The target is a putative acyl carrier protein from Mycobacteriales.

Target sequence: METLSPQFDARIRSVLDKLGKMPVAASDIDSASDLYDSGLTSHSSVNVMIGLEDEFDIEFPDSMLQKSTFASIDAISAAVSQLAG

Starting nanobody, numbered sequentially along the chain: EVQLLESGGGLVQPGGSLRLSCAASGFISTNAKMSWVRQAPGKGPEWVSGISLRSGATYYADSVKGRFTISRDNSKNTLYLQMNSLRAEDTAVYYCARAHIFDGELYLGYRGQGTLVTVSS

Backbone model:
């Protein structure tokens, strides 16, 4: 099992702080914790997705446009890693 | 910040045509999917058509397929909707938007203020 890139983690947390509209800072959220329990909504998930596409120069396919893809920082990192290669 | 301004709406008879335009100011990501979404009075928003800015692929709701054509002019940062064979049920405010189907539901990222299309005899 490979560990996720530290550079993805920091960049993902920055996007979450900017667009996630959660009541807690992304730095205070464990990477495996459920972001929807931390205040992420379906609406803010779309904004986070858009920000991730811009940050990583990727396009999320329709099959990834569901809550499970954005459920944790770890889940986001896995999706970004798959799409960025 | 992105600002979207729709134009081209108006009153048209059934069977008529209109071309809607959406002028964007500010930066739109080359990976964005852009859409036309319409909202009839007293109803929820309905996705009409979309285009991937990355691939140029176009998509249509079944209700407009064969009658509407989405397109873009990359050099002018402009999105278009050519609407032919208009029907009374096409009456709505039309928005251009960054929109997605997320978890089975329509969500709007950002949108313009809309342009009214009225189809009436």
């Amino acid at each position: 099992m490979e560990t996720l890139s530290p550079q993805f983690d920091a960049r993902i947390r920055s996007v979450l702080d900017k667009l996630g509209k959660m009541p807690v800072a992304a730095s205070d959220i464990d990477s495996a914790s459920d972001l929807y329990d931390s205040g992420l909504t379906s609406h803010s998930s779309v904004n986070v997705m858009i920000g991730l596409e811009d940050e990583f120069d990727i396009e999320f396919p329709d099959s990834m446009l569901q809550k499970s893809t954005f459920a944790s920082i770890d889940a986001i990192s896995a999706a970004v890693s798959q799409l960025a290669g | 910040e992105v600002q979207l301004l729709e134009s081209g709406g108006g009153l048209v008879q059934p069977g008529g045509s209109l071309r809607l335009s959406c002028a964007a100011s500010g930066f739109i990501s080359t990976n964005a999917k852009m859409s036309w979404v319409r909202q009839a009075p007293g109803k929820g928003p309905e996705w009409v058509s979309g285009i991937s800015l990355r691939s140029g692929a176009t998509y249509y709701a079944d209700s407009v397929k064969g009658r509407f054509t989405i397109s873009r002019d990359n050099s002018k940062n402009t999105l278009y909707l050519q609407m032919n064979s208009l029907r009374a049920e096409d009456t709505a405010v039309y928005y251009c938007a960054r929109a997605h189907i997320f978890d089975g539901e329509l969500y709007l990222g950002y949108r313009g203020q809309g342009t009214l299309v009225t189809v009436s005899s």

The structures and binding effects described here are plausible, but all are computed rather than measured.

The first candidate carries Gly109Pro in the binder's CDR3 loop, where glycine only grazes target Ile50. The mutation is predicted to be highly advantageous. Proline rests against Val46 and Ile50, a turn apart on a target helix, and probably covers a hydrophobic patch that glycine leaves exposed. This becomes the best design so far.

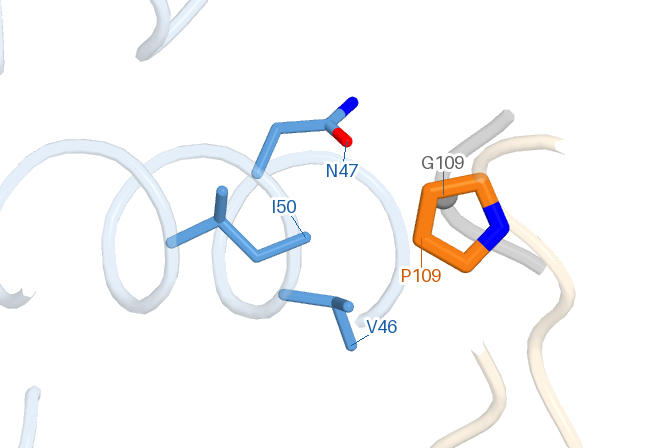
Gly109Pro beside target Val46, Asn47 and Ile50, with the old side chain in gray, the new one in orange and target residues in blue. Dashes in these pictures mark polar contacts in a single prediction; a bond that most other predictions lack is treated as absent in the text.

Ser29Thr+Pro109Tyr replaces that proline and a CDR1 serine that hydrogen-bonds to target Asp54. The pair is predicted to be damaging and is dropped. Thr29 makes no stable contact, and Tyr109 lies against target Asn47 instead of Val46 and Ile50. Binder Asn31 also loses its contacts with target Asp57, and binder Arg98 its salt bridge with target Glu53. Either mutation could be responsible.

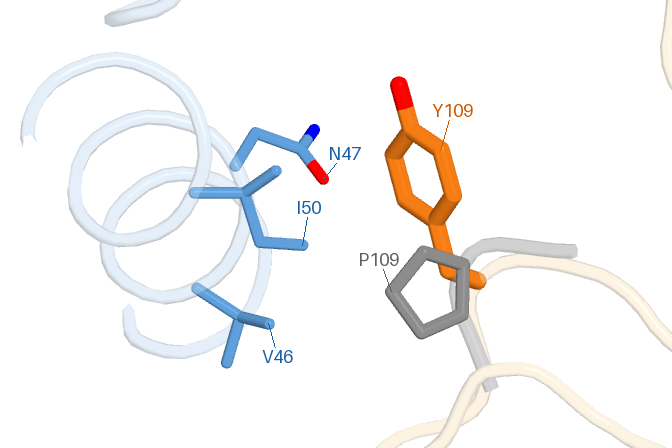
Pro109Tyr with target Val46, Asn47 and Ile50.

Asn31Leu+Arg54Leu changes two polar residues. Asn31, in CDR1, hydrogen-bonds to the target's Glu53 backbone and Asp57 and touches its Asp57 and Ile58. Arg54, in CDR2, forms a salt bridge with target Asp57 and a hydrogen bond to its backbone. The predicted effect is severely damaging. Leu31 has no steady partner and Leu54 simply leans on target Glu59, while binder Tyr110 gains a contact with target Ile50. Leucine offers neither hydrogen bonds nor charge, so it probably suits this acidic stretch poorly.

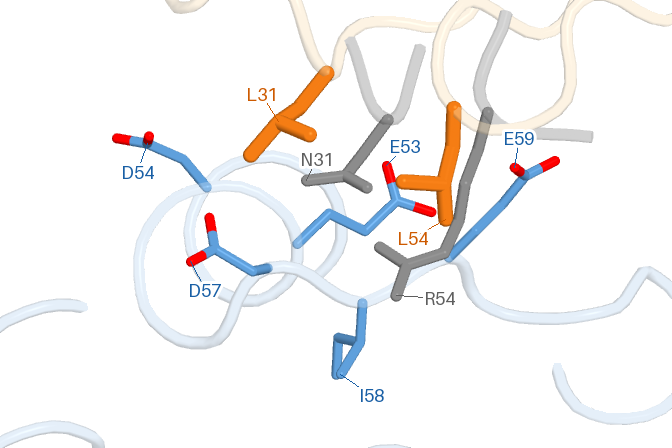
Asn31Leu+Arg54Leu near target Glu53, Asp54, Asp57, Ile58 and Glu59.

Asn31Asp alters only the asparagine that engages target Glu53, Asp57 and Ile58. It is predicted to be very damaging. Aspartate keeps just the contact with target Ile58. Although similar in shape to asparagine, it cannot donate a side-chain hydrogen bond and brings negative charge to an acidic surface, which likely explains the loss.

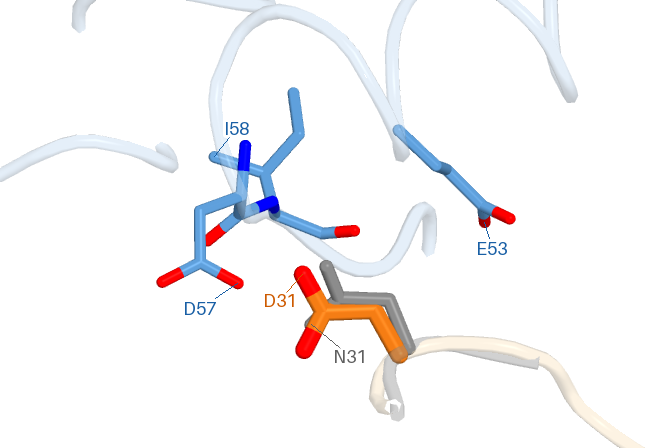
Asn31Asp with target Glu53, Asp57 and Ile58.

Arg98Glu+Phe102Gln lies in CDR3. Arg98 touches target Ile50 and pairs with target Glu53, while Phe102 sits among the target's Ser42, Ser45, Val46, Leu65, Gln66, Lys67 and Phe70. Together the mutations are predicted to be highly damaging. The binder cannot be placed reliably, so no new contacts can be assigned. Charge reversal and loss of the aromatic ring are both plausible causes.

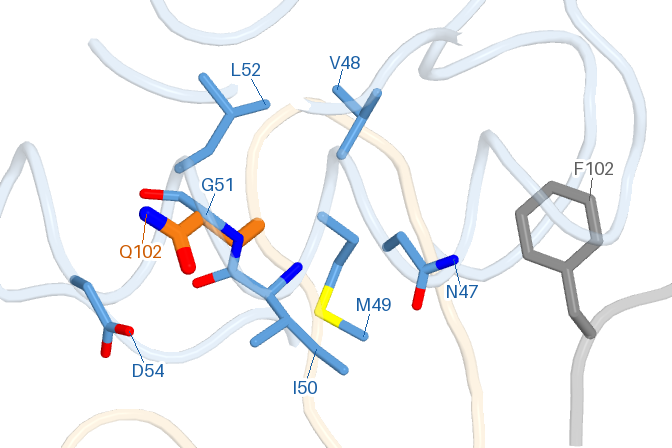
Phe102Gln, overlaid on the earlier design's pose, with target residues including Asn47, Met49, Ile50 and Asp54.

In Thr30Lys+Tyr107Ile, the original CDR1 threonine barely reaches target Asp57, and the CDR3 tyrosine covers target Ser42, His43 and Val46. This candidate is predicted to be advantageous. Lys30 forms a salt bridge with target Asp57, and Ile107 keeps the tyrosine's partners. Binder Arg54 gains contact with target Ile58, while binder Asn31 no longer rests on target Asp57. The added charge pair may account for the gain, though neither mutation is tested alone. Both are carried forward in the best design so far.

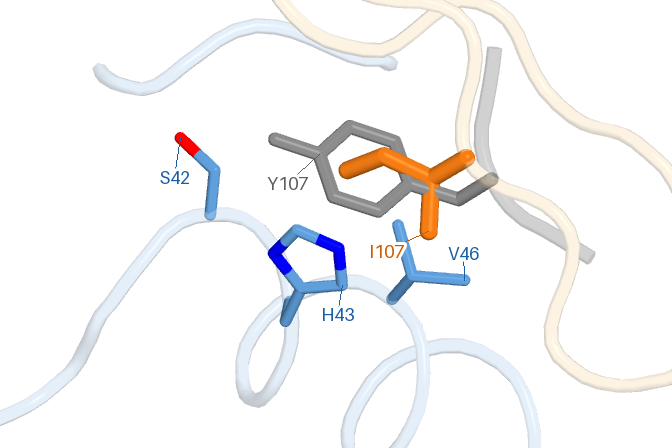
Tyr107Ile beside target Ser42, His43 and Val46.

Ser52Phe replaces a CDR2 serine that hydrogen-bonds to target Glu59. The prediction is that it is severely damaging. Phenylalanine touches Glu59 without that bond, and the binder loses both the Lys30 salt bridge to target Asp57 and the Arg54 contact with target Ile58. The bulky ring probably displaces neighboring side chains.

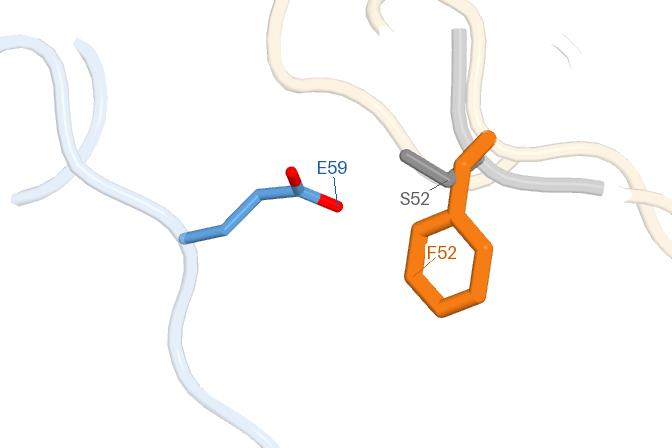
Ser52Phe with target Glu59.

Asn31Asp is next tried in the design containing Lys30 and Ile107, where Asn31 hydrogen-bonds to the backbone of target Glu53. Here too it is predicted to be very damaging. Asp31 touches target Glu59 and sits close to the like charges of both that residue and target Asp57. Binder Ser52 loses its bond to target Glu59, and binder Arg54 trades contacts with the target's Asp57 backbone and Ile58 for a salt bridge to Glu59. Binder Phe27 now meets target Asp54, but repulsion and lost hydrogen bonds appear to outweigh the gains.

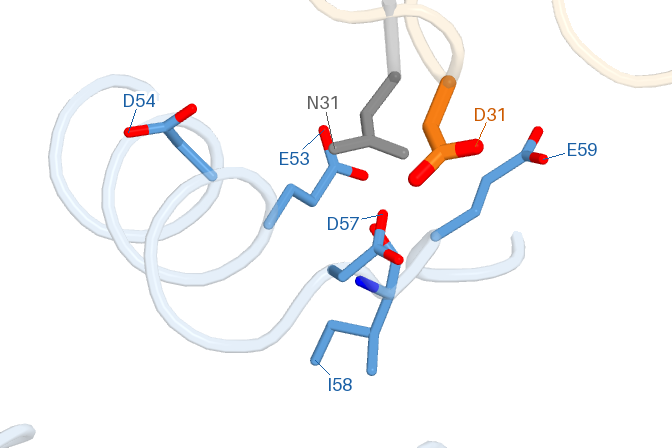
Asn31Asp among target Glu53, Asp54, Asp57, Ile58 and Glu59.

Ser55Thr adds a methyl group to a CDR2 residue that only brushes target Glu59. The change is predicted to be damaging. Thr55 has no lasting target contact, and neighboring Arg54 loses its salt bridge to target Asp57. The effect may be indirect, with the branched side chain altering the loop's shape.

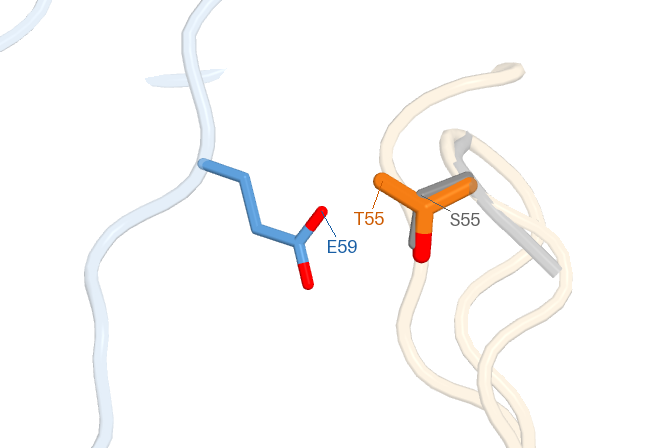
Ser55Thr near target Glu59.

Asp103Ile changes a CDR3 residue that makes a backbone-to-backbone hydrogen bond with target Leu65 and lies against target Gln66. A highly damaging effect is predicted. No reliable bound arrangement emerges, so contacts cannot explain the result. Isoleucine could in principle make the same backbone bond, which suggests that the aspartate side chain helps to shape the loop or suits an exposed site.

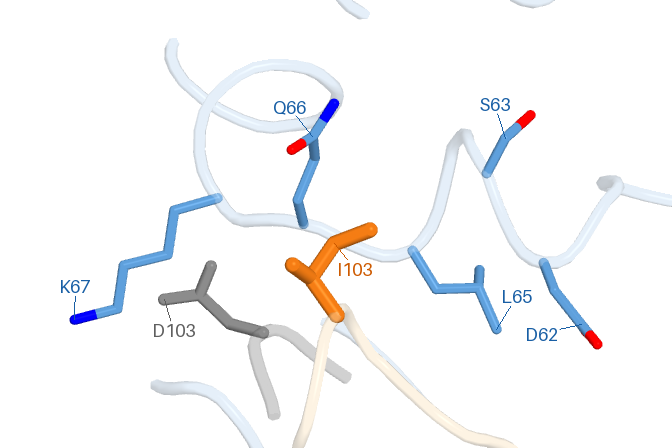
Asp103Ile, overlaid on the earlier design's pose, with target Asp62, Ser63, Leu65, Gln66 and Lys67.

Ser52Gly+Ile107Glu exchanges the serine bonded to target Glu59 and the isoleucine covering target Ser42, His43 and Val46. The combination is predicted to be severely damaging. Glu107 keeps those partners and adds a hydrogen bond to target His43, but Gly52 makes no stable contact. Binder Lys30 and Arg54 lose their salt bridges to target Asp57, and Arg54 also leaves target Ile58. A loosened polar network is a likely cause, although the two mutations cannot be separated.

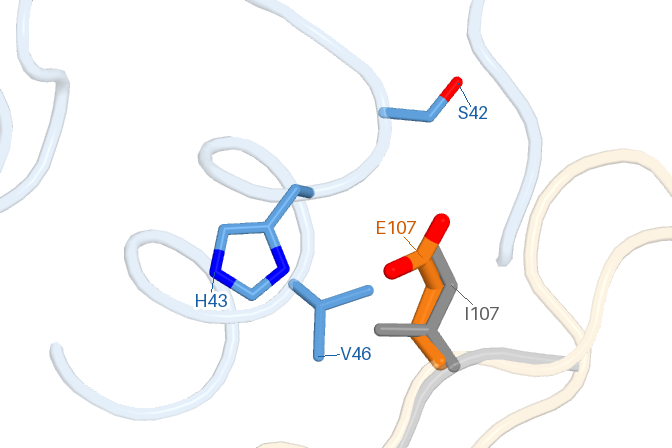
Ile107Glu with target Ser42, His43 and Val46.

Pro109Ile replaces the CDR3 proline, which in the best design so far rests only on target Ile50. This mutation is predicted to be advantageous. Ile109 reaches both Val46 and Ile50 of the target, and a branched aliphatic side chain may fit this helix face better than the proline ring does. The candidate becomes the best design so far.

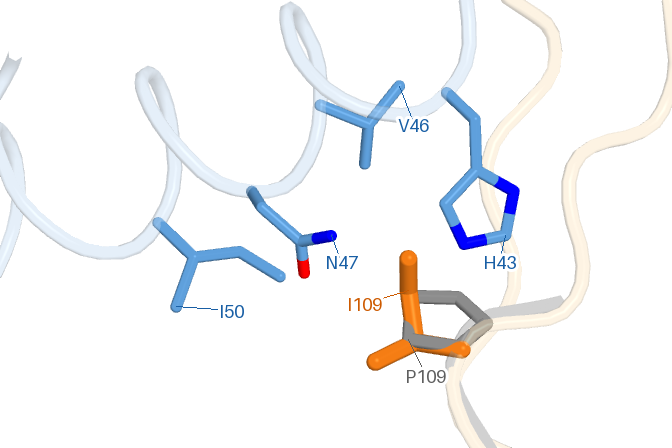
Pro109Ile beside target His43, Val46, Asn47 and Ile50.

Ile109Val removes one carbon from the side chain touching target Val46 and Ile50. It is predicted to be tolerated, with essentially no change. Valine retains only the Ile50 contact, so reaching Val46 seems unnecessary and does not by itself explain isoleucine's advantage over proline. Ile109 is kept.

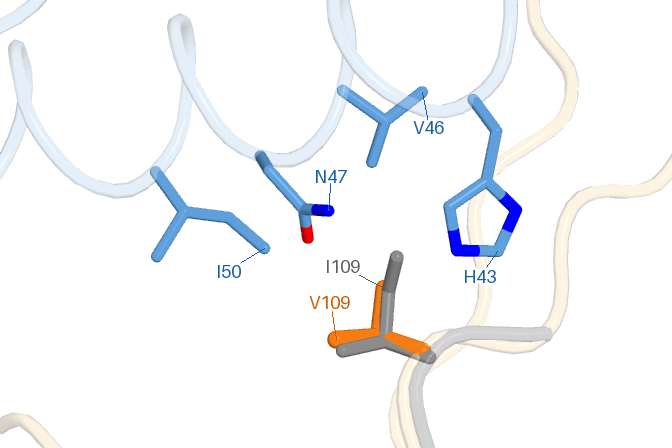
Ile109Val beside target His43, Val46, Asn47 and Ile50.

Arg98His+Leu108Tyr alters the arginine that touches target Ile50 and pairs with target Glu53, along with a CDR3 leucine that grazes target His43. The two are predicted to be very damaging. His98 still meets Ile50 but forms no salt bridge, while the Tyr108 backbone hydrogen-bonds to His43. Histidine is shorter than arginine and mostly neutral, so the missing charge pair is a likely cause, though the tyrosine may contribute.

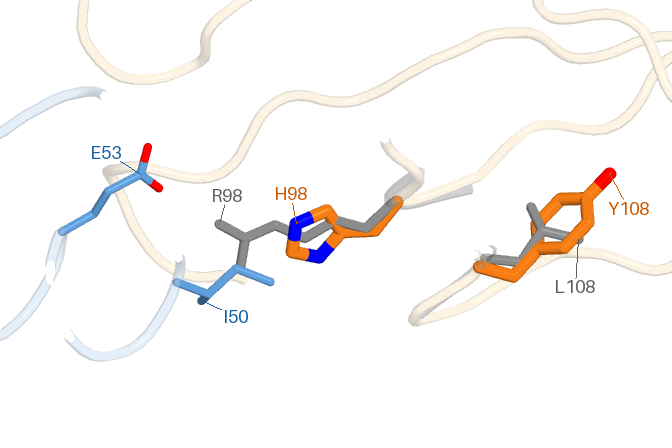
Arg98His+Leu108Tyr with target Ile50 and Glu53.

Phe102His changes the ring lodged among target Ser42, Ser45, Val46, Leu65, Gln66, Lys67 and Phe70. The substitution is predicted to be highly damaging. Histidine keeps most of these neighbors and hydrogen-bonds to target Ser45, but no longer reaches target Lys67. So modest a shift in contacts hardly accounts for the size of the effect. The cost probably comes from burying a smaller, polar ring beside hydrophobic side chains.

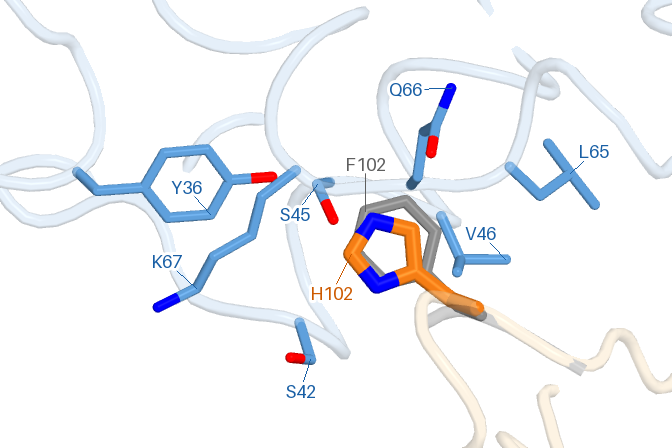
Phe102His among target Tyr36, Ser42, Ser45, Val46, Leu65, Gln66 and Lys67.

Ser52Asn puts an amide in place of the hydroxyl bonded to target Glu59. It is predicted to be damaging. Asn52 preserves a hydrogen bond to Glu59, yet binder Arg54 loses its contacts with the target's Asp57 backbone and Ile58, and binder His100 parts from target Leu65. Taken with the phenylalanine and glycine variants, this suggests that the position needs both small size and hydrogen bonding.

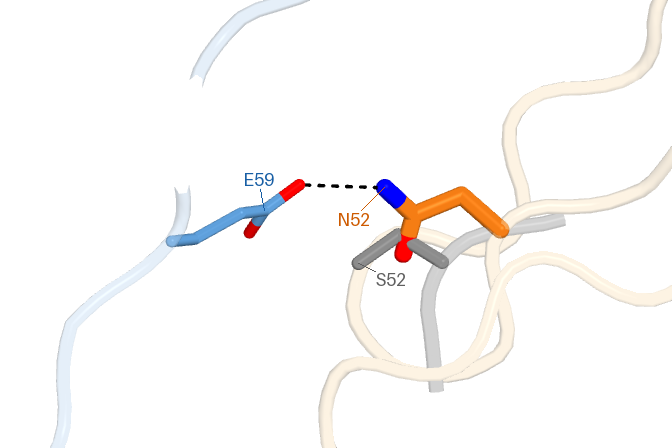
Ser52Asn with target Glu59.

Ser29Ala removes the CDR1 hydroxyl that hydrogen-bonds to target Asp54. The predicted effect is damaging. Alanine scarcely reaches Asp54, and the lost bond is the simplest explanation, consistent with its absence in the earlier candidate containing Thr29. Serine is retained.

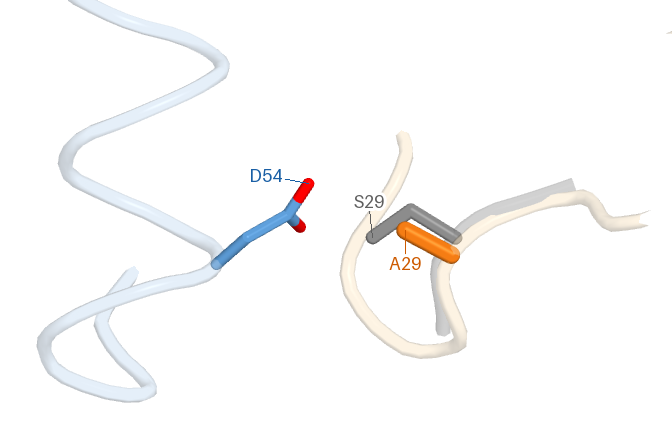
Ser29Ala with target Asp54.

The best design overall carries Thr30Lys+Tyr107Ile+Gly109Ile, a combination predicted to be highly advantageous relative to the starting nanobody.

Final sequence: EVQLLESGGGLVQPGGSLRLSCAASGFISKNAKMSWVRQAPGKGPEWVSGISLRSGATYYADSVKGRFTISRDNSKNTLYLQMNSLRAEDTAVYYCARAHIFDGELILIYRGQGTLVTVSS

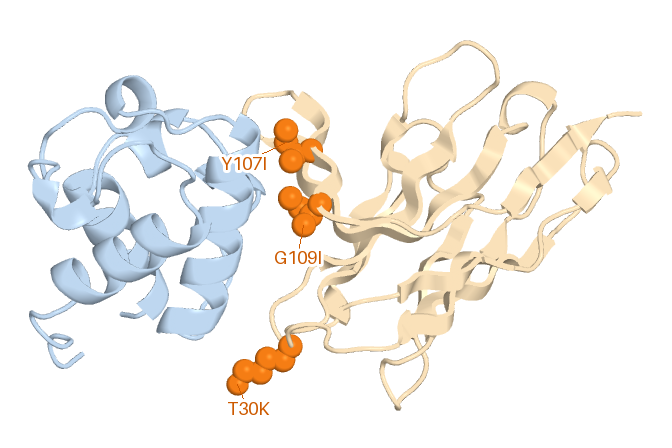
The final complex, with the target in pale blue, the binder in pale orange and side chains that differ from the start as orange spheres.

The predictions favor a binder that matches two kinds of target surface. On the more hydrophobic one, CDR3 places the nonpolar ring of Phe102 among target Val46, Leu65 and Phe70, and His100 against target Val46, Met49 and Leu65. Binder Ile107 covers target Ser42, His43 and Val46, while isoleucine or valine at binder position 109 meets target Ile50. Binder Asp103, whose backbone bonds to target Leu65, is best retained.

On the acidic surface, the predictions favor positive charges and hydrogen-bond donors. Binder Arg98 pairs with target Glu53, binder Lys30 and Arg54 with target Asp57, and binder Lys33 with target Asp62. The binder's compact, neutral Ser29, Asn31 and Ser52 supply hydrogen bonds to the target's Glu53 backbone, Asp54 and Glu59. The changes to avoid are acidic or hydrophobic replacements within this polar network, added bulk at binder positions 52 and 55, a polar side chain at 102, and glycine at 109.